# Swapping side chains on a minibinder for ubiquitin-related modifier 1

The target is ubiquitin-related modifier 1 from *Aspergillus oryzae*.

Target sequence: MTTDTEINPESARPEAHGSLSVTVEFTGGLEMLFSNERKHSVTLPARLSDGGRPSISFLLEYLVKNVMKDERKELFMLEDNVRPGILVLINDADWELEGEEKYELQPADNIVFVSTLHGG

Starting minibinder: SLIIRLLLERAASLEAEVGSYQAAIEALEAAGKPEDEELIRELKIQRGIAEHDHRHTMLAVREQEEIEANQ

Here is the predicted structure of the unmutated complex.
Amino acid sequence: MTTDTEINPESARPEAHGSLSVTVEFTGGLEMLFSNERKHSVTLPARLSDGGRPSISFLLEYLVKNVMKDERKELFMLEDNVRPGILVLINDADWELEGEEKYELQPADNIVFVSTLHGG
Amino acid sequence: SLIIRLLLERAASLEAEVGSYQAAIEALEAAGKPEDEELIRELKIQRGIAEHDHRHTMLAVREQEEIEANQ
């Protein structure tokens, strides 16, 4: 136990020089784009090259580039965001309540992508 | 109006779904069995979908109410 609150307590996470691990789940048929695997352990850099923290936006690009096994990117991502009709849950909460693509990932977050067939 | 009534009926149906999922989740979590973890996860996903749909249905109600108030 150190001195209380000389600096912002939320910023007290050690400046991890390594990585951030999250779980990603695909359902509603999306798992077909990702090796027919529902759950993926994803390890991301804890800090981006610009010094920022990885957001859902960063995760989306990472998934398409490094995890996705189907060349039809538009079935998952359109114009730098999820395709309409894909619902995103962040730790069981609709991402619309958490800041959507700008939500900053936290260690051990669980991110679910669900195709709802209502894309359009 | 008929449009608002139909939207409210859908919202009521979605609310009932959410309550059903919530009750099942609470019962399984109270039992605390490790083998139920995957079922709990699935139910939470279904609850999230229904909650999302309910929220957007209620947004549609509010939009329709504004349209009709301006007539």

All structures and outcomes here come from a prediction model, and real binding may differ.

## 1. R41Q

Swapping R41 for glutamine, on the binder's second helix, is expected to reduce affinity. The arginine forms a salt bridge with target E25 and a hydrogen bond to target N110. Glutamine, shorter and uncharged, only grazes that patch, which probably explains the loss. The starting sequence remains the parent, the best design so far and the base for further swaps.

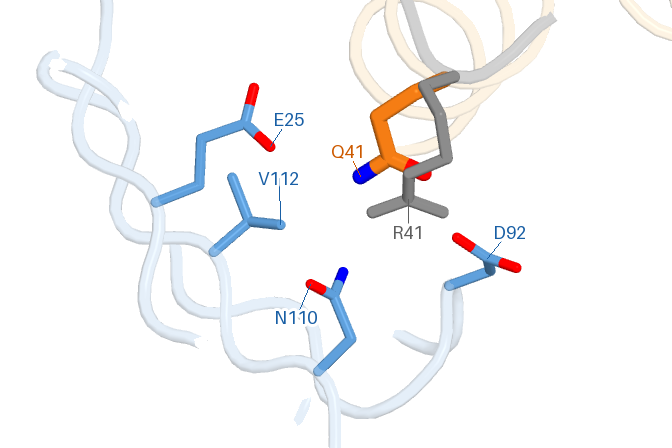
R41Q, with the old side chain in gray, the new one in orange and target E25, D92, N110 and V112 in blue. The close-ups each come from a single predicted structure, whose polar contacts are dashed; the description keeps to bonds found in a majority of the models.

## 2. R41M + K44R + I49F

Predicted affinity falls sharply with these three helix 2 swaps. In the parent, R41 pairs with target E25, K44 rests against target D92, and I49 lies on the target's strand residues L87 and V114. The altered binder cannot be placed reliably. Phenylalanine may be too bulky at 49, but any of the swaps could be responsible.

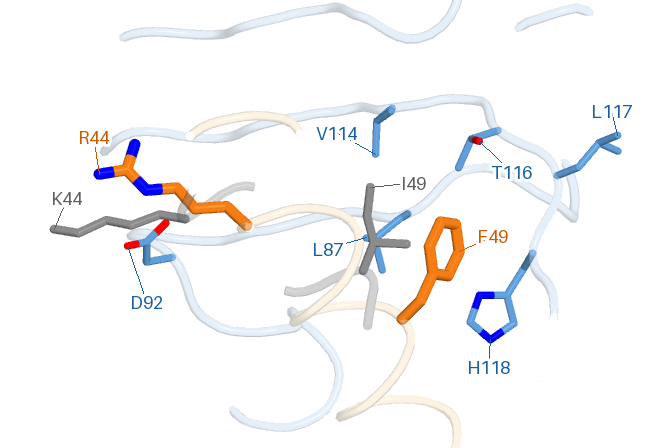
I49F and K44R, with target L87, D92, V114 and T116.

## 3. I49V + D53F

This pair is expected to enhance affinity slightly, and the design becomes the parent. The smaller valine keeps isoleucine's contacts with target L87 and V114. One helical turn along, D53 has no stable partner, whereas F53 reaches target L87. An aromatic ring plausibly suits that leucine better than a carboxylate does, though the gain belongs to both swaps together.

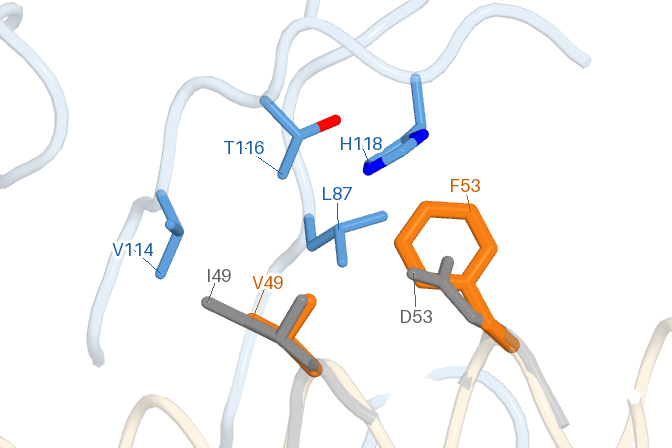
I49V and D53F, with target L87, V114, T116 and H118.

## 4. E42Q + I45E + F53V

These swaps are expected to reduce affinity greatly, and the model finds no convincing way to dock the result. E42Q removes the charge that pairs with target R38, I45E puts a charge where isoleucine covers hydrophobic target strand residues, and F53V shrinks the side chain that meets target L87. Burying a glutamate is usually costly, making I45E a reasonable but unproven suspect.

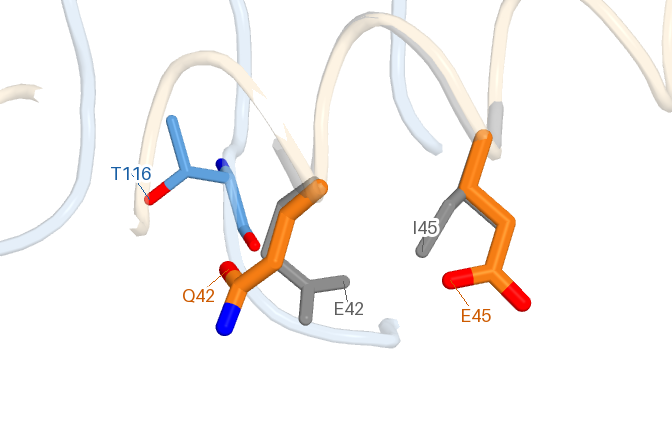
I45E and E42Q, with the old binder laid onto the new pose and target T116 drawn.

## 5. H52V + R55V

Valines at both positions bring a large drop in expected affinity. The parent's H52 hydrogen-bonds to target D94, while R55 forms salt bridges with target D94 and E96. Short, nonpolar valine can do neither job, and the binder's position becomes uncertain. Losing polar partners for this acidic patch is a likely cause.

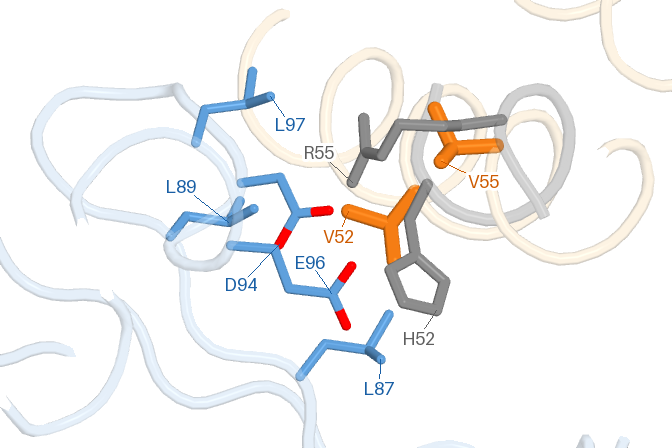
H52V and R55V, with target L87, L89, D94, E96 and L97.

## 6. R41F

Phenylalanine at 41 is expected to enhance affinity greatly, making this design the new parent. The arginine pairs with target E25 but also sits near the like charge of target R38. The ring instead lies against target E25, T27, R38 and V112, so it probably both relieves repulsion and adds a broad packing surface.

Nearby, binder E38 replaces E42 as the partner of target R38, K44 gains a salt bridge with target D92, and V49 reaches target T116. Binder H52 loses its packing against target D94 but keeps the hydrogen bond.

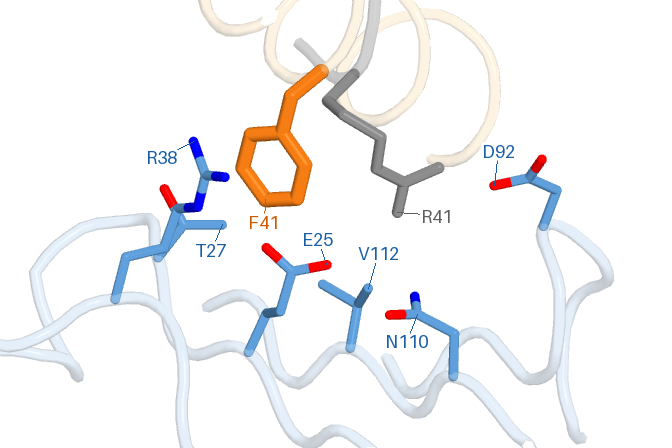
R41F, with target E25, T27, R38 and V112.

## 7. R55V

On its own, R55V is expected to reduce affinity substantially. Arginine lies along target D94 and L97 while pairing its charge with target D94 and E96; valine makes no lasting contact. Binder V49 and F53 pick up contacts in the target's C-terminal tail, apparently too little to replace that anchor.

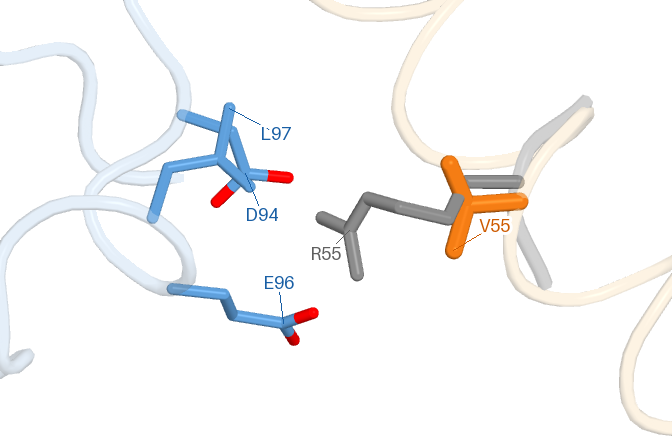
R55V, with target D94, E96 and L97.

## 8. H52K

Lysine at 52 lowers predicted affinity. Histidine rests on target L87 and hydrogen-bonds to target D94. Lysine forms salt bridges with target D94 and E96 but leaves the leucine. Binder E38, I45 and V49 also lose their respective contacts with target R38, V112 and T116. The added charge seems not to pay for what is lost.

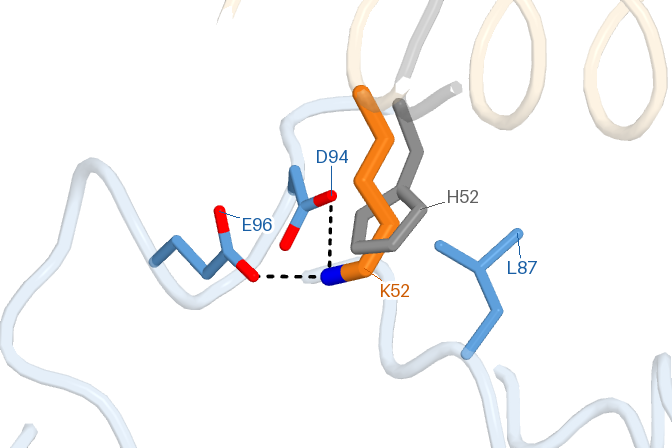
H52K, with target L87, D94 and E96.

## 9. H52R

With arginine at 52, expected affinity is essentially unchanged, and the parent keeps its histidine. Like lysine, arginine pairs with target D94 and E96, but it also stays against target L87, which may be why it fares better. Binder I45 and V49 again lose target V112 and T116, perhaps cancelling any benefit from the salt bridges.

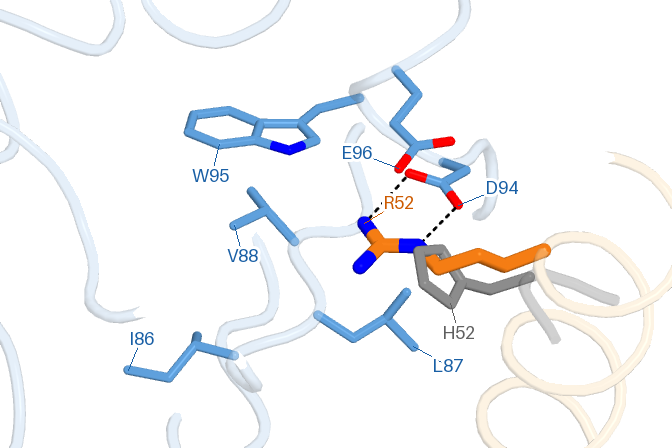
H52R, with target L87, D94, W95 and E96.

## 10. H52R + F53Q + H56R

This combination also leaves predicted affinity about level and is not carried forward. R52 behaves as in design 9, with the same packing losses nearby. F53, which rests on target T116 in this parent, becomes a glutamine that only brushes target H118 and G120. R56 trades histidine's hydrogen bond to target E96 for a salt bridge and bonds to the backbone of target G120. Polar gains may balance lost packing.

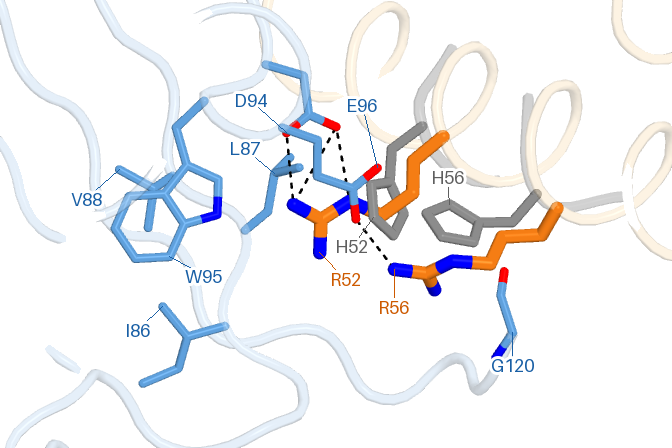
H52R and H56R, with target L87, D94, E96 and G120.

## 11. F41Q

Replacing F41 with glutamine is expected to reduce affinity. Q41 hydrogen-bonds to target E25 but gives up the ring's contacts with target T27, R38 and V112. Among the shifts around it, target R38 switches back from binder E38 to E42, and K44 loses its salt bridge with target D92. The smaller footprint probably contributes to the decline.

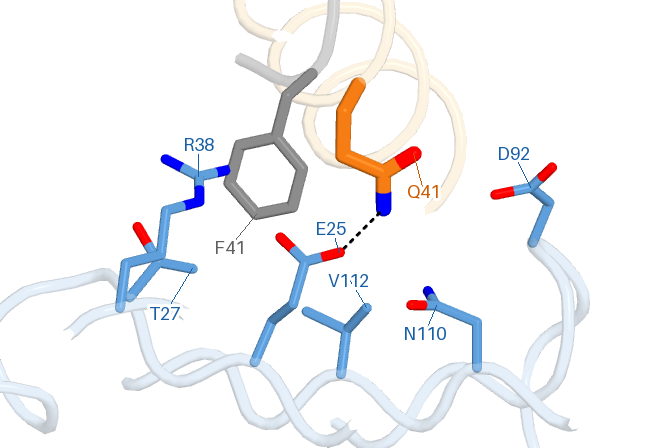
F41Q, with target E25, T27, R38 and V112.

## 12. F41Q + R62A

Pairing that glutamine with R62A also lowers expected affinity relative to the parent. Q41 again holds only target E25, where the ring covers a wider patch. Position 62, farther along helix 2, has no consistent target partner as arginine or alanine, so the loss most likely traces to F41Q.

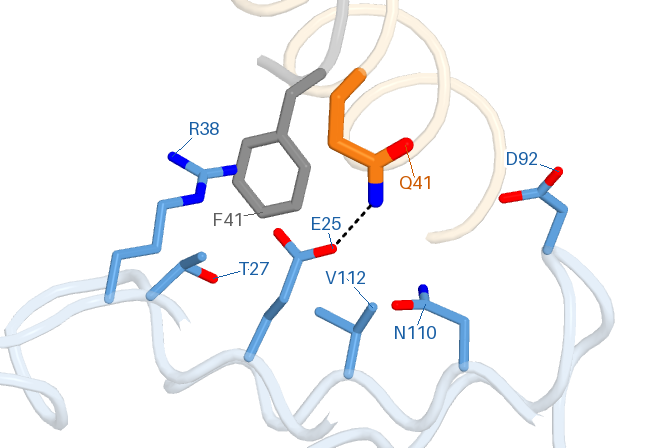
The F41Q swap of this pair, with target E25, T27, R38 and V112.

## 13. H56N

A large loss of predicted affinity follows from asparagine at 56. Histidine hydrogen-bonds to target E96, whereas asparagine bonds to the backbone of G120 at the target's tip, as does binder H52. Meanwhile F41, V49 and R55 lose their respective contacts with target V112, T116 and L97. A terminal glycine is usually mobile and may be a poor substitute for E96; R56 in design 10 reaches both.

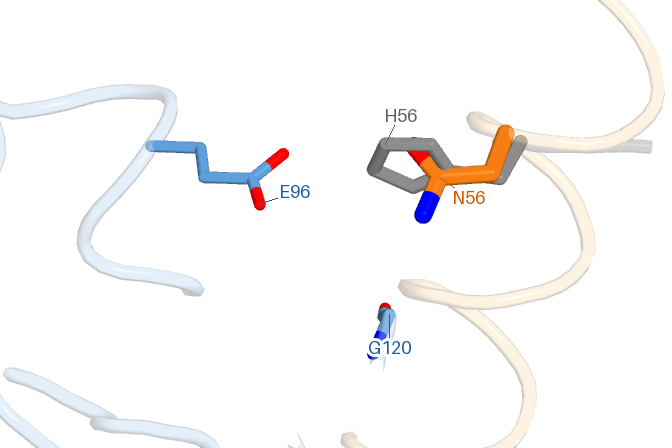
H56N, with target E96 and G120.

## 14. R55H

Histidine at 55 is expected to reduce affinity steeply. It still touches target L97 but, being shorter and mostly neutral, loses arginine's salt bridges with target D94 and E96. Contacts shift elsewhere too, with binder R10 reaching the target's tail and F41 leaving target V112. Alongside R55V, this suggests that the site needs reach and positive charge.

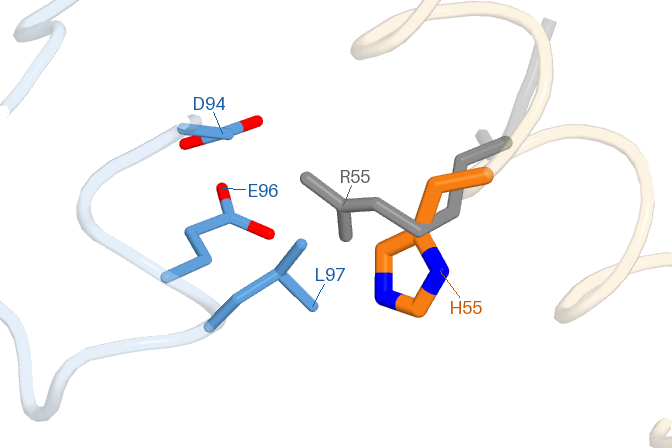
R55H, with target D94, E96 and L97.

## 15. A16G + K33E + F41Q

Together, these swaps are expected to enhance affinity slightly, and all three pass into the new parent. Q41 exchanges the ring's broad packing for a hydrogen bond to target E25, and binder E42 again pairs with target R38. Neither position 16 in helix 1 nor position 33 in the loop holds the target, before or after.

Because F41Q alone does worse on the same parent, A16G, K33E or both seem to compensate. The contacts do not explain how.

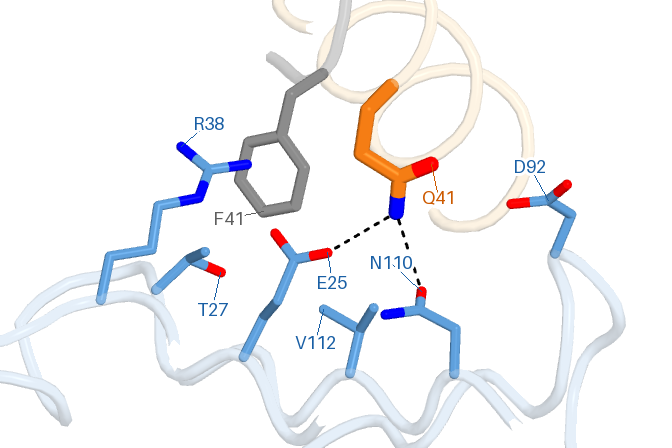
The F41Q swap of this trio, with target E25, T27, R38 and V112.

## 16. Q41L

Predicted affinity drops with leucine at 41. The hydrogen bond to target E25 disappears, and leucine only skims target K39, which gains a salt bridge with binder E38. Hydrophobicity alone appears insufficient here, since leucine reproduces neither glutamine's polar contact nor phenylalanine's broad coverage.

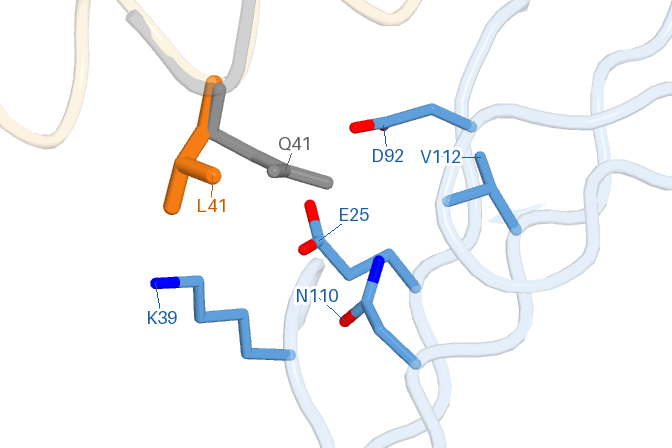
Q41L, with target E25, K39, N110 and V112.

## 17. S20A + V49F + H52R

This trio is expected to reduce affinity severely, and no dependable binding arrangement emerges. The parent's V49 fits against target L87 and V114, and H52 meets target L87 and D94, while S20 sits in helix 1. H52R is tolerated on an earlier parent, and design 2 also fares badly with F49. That points toward crowding at 49, although phenylalanine is never tested there alone.

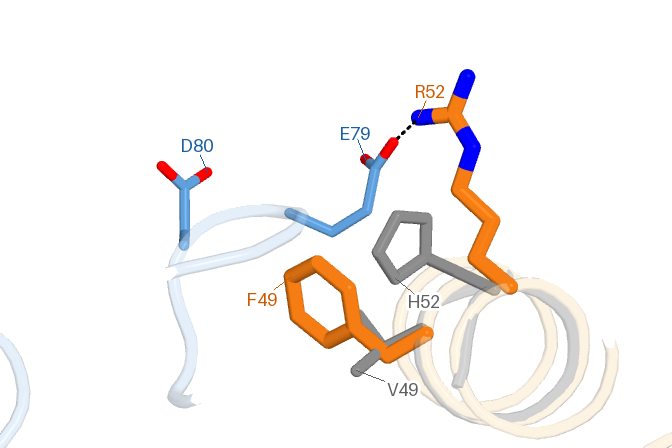
H52R and V49F, with the old binder laid onto the new pose and target E79 and D80 drawn.

## The best design and what the predictions favor

Design 15 is the best overall, with a confidently modelled interface and far higher expected affinity than the start. It carries A16G + K33E + R41Q + I49V + D53F.

Final sequence: SLIIRLLLERAASLEGEVGSYQAAIEALEAAGEPEDEELIQELKIQRGVAEHFHRHTMLAVREQEEIEANQ

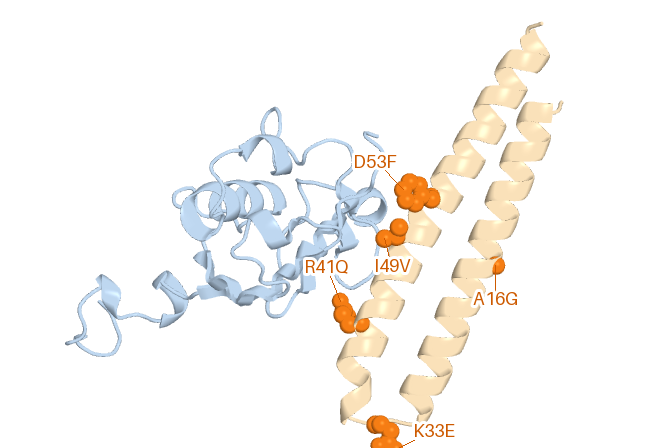
The final complex, with the target in pale blue, the binder in pale orange and side chains that differ from the start as orange spheres.

The predictions favor a helix that pairs polar side chains with the target's acidic patch and nonpolar ones with its strands. Against target D94 and E96, the clearest preference is for a long, positive arginine at binder position 55, where valine and histidine are both very costly. Position 56 does best keeping hold of target E96, so histidine is preferred to asparagine. At 52, histidine or arginine can engage target D94 while covering target L87, which lysine does not.

Over the strands, the favored binder residues are I45 against target V112, compact V49 against target L87 and V114, and F53 against target L87 and T116. The evidence here comes from combined swaps, which caution against a negative charge at 45 or a large ring at 49 but tolerate glutamine at 53 in one setting.

At the other end of the interface, binder E42 pairs with target R38 and K44 lies against target D92. Position 41 depends on context: single swaps favor phenylalanine's broad ring, while glutamine bonded to target E25 comes out ahead only alongside A16G + K33E. The predictions argue against leucine there, which offers neither kind of contact.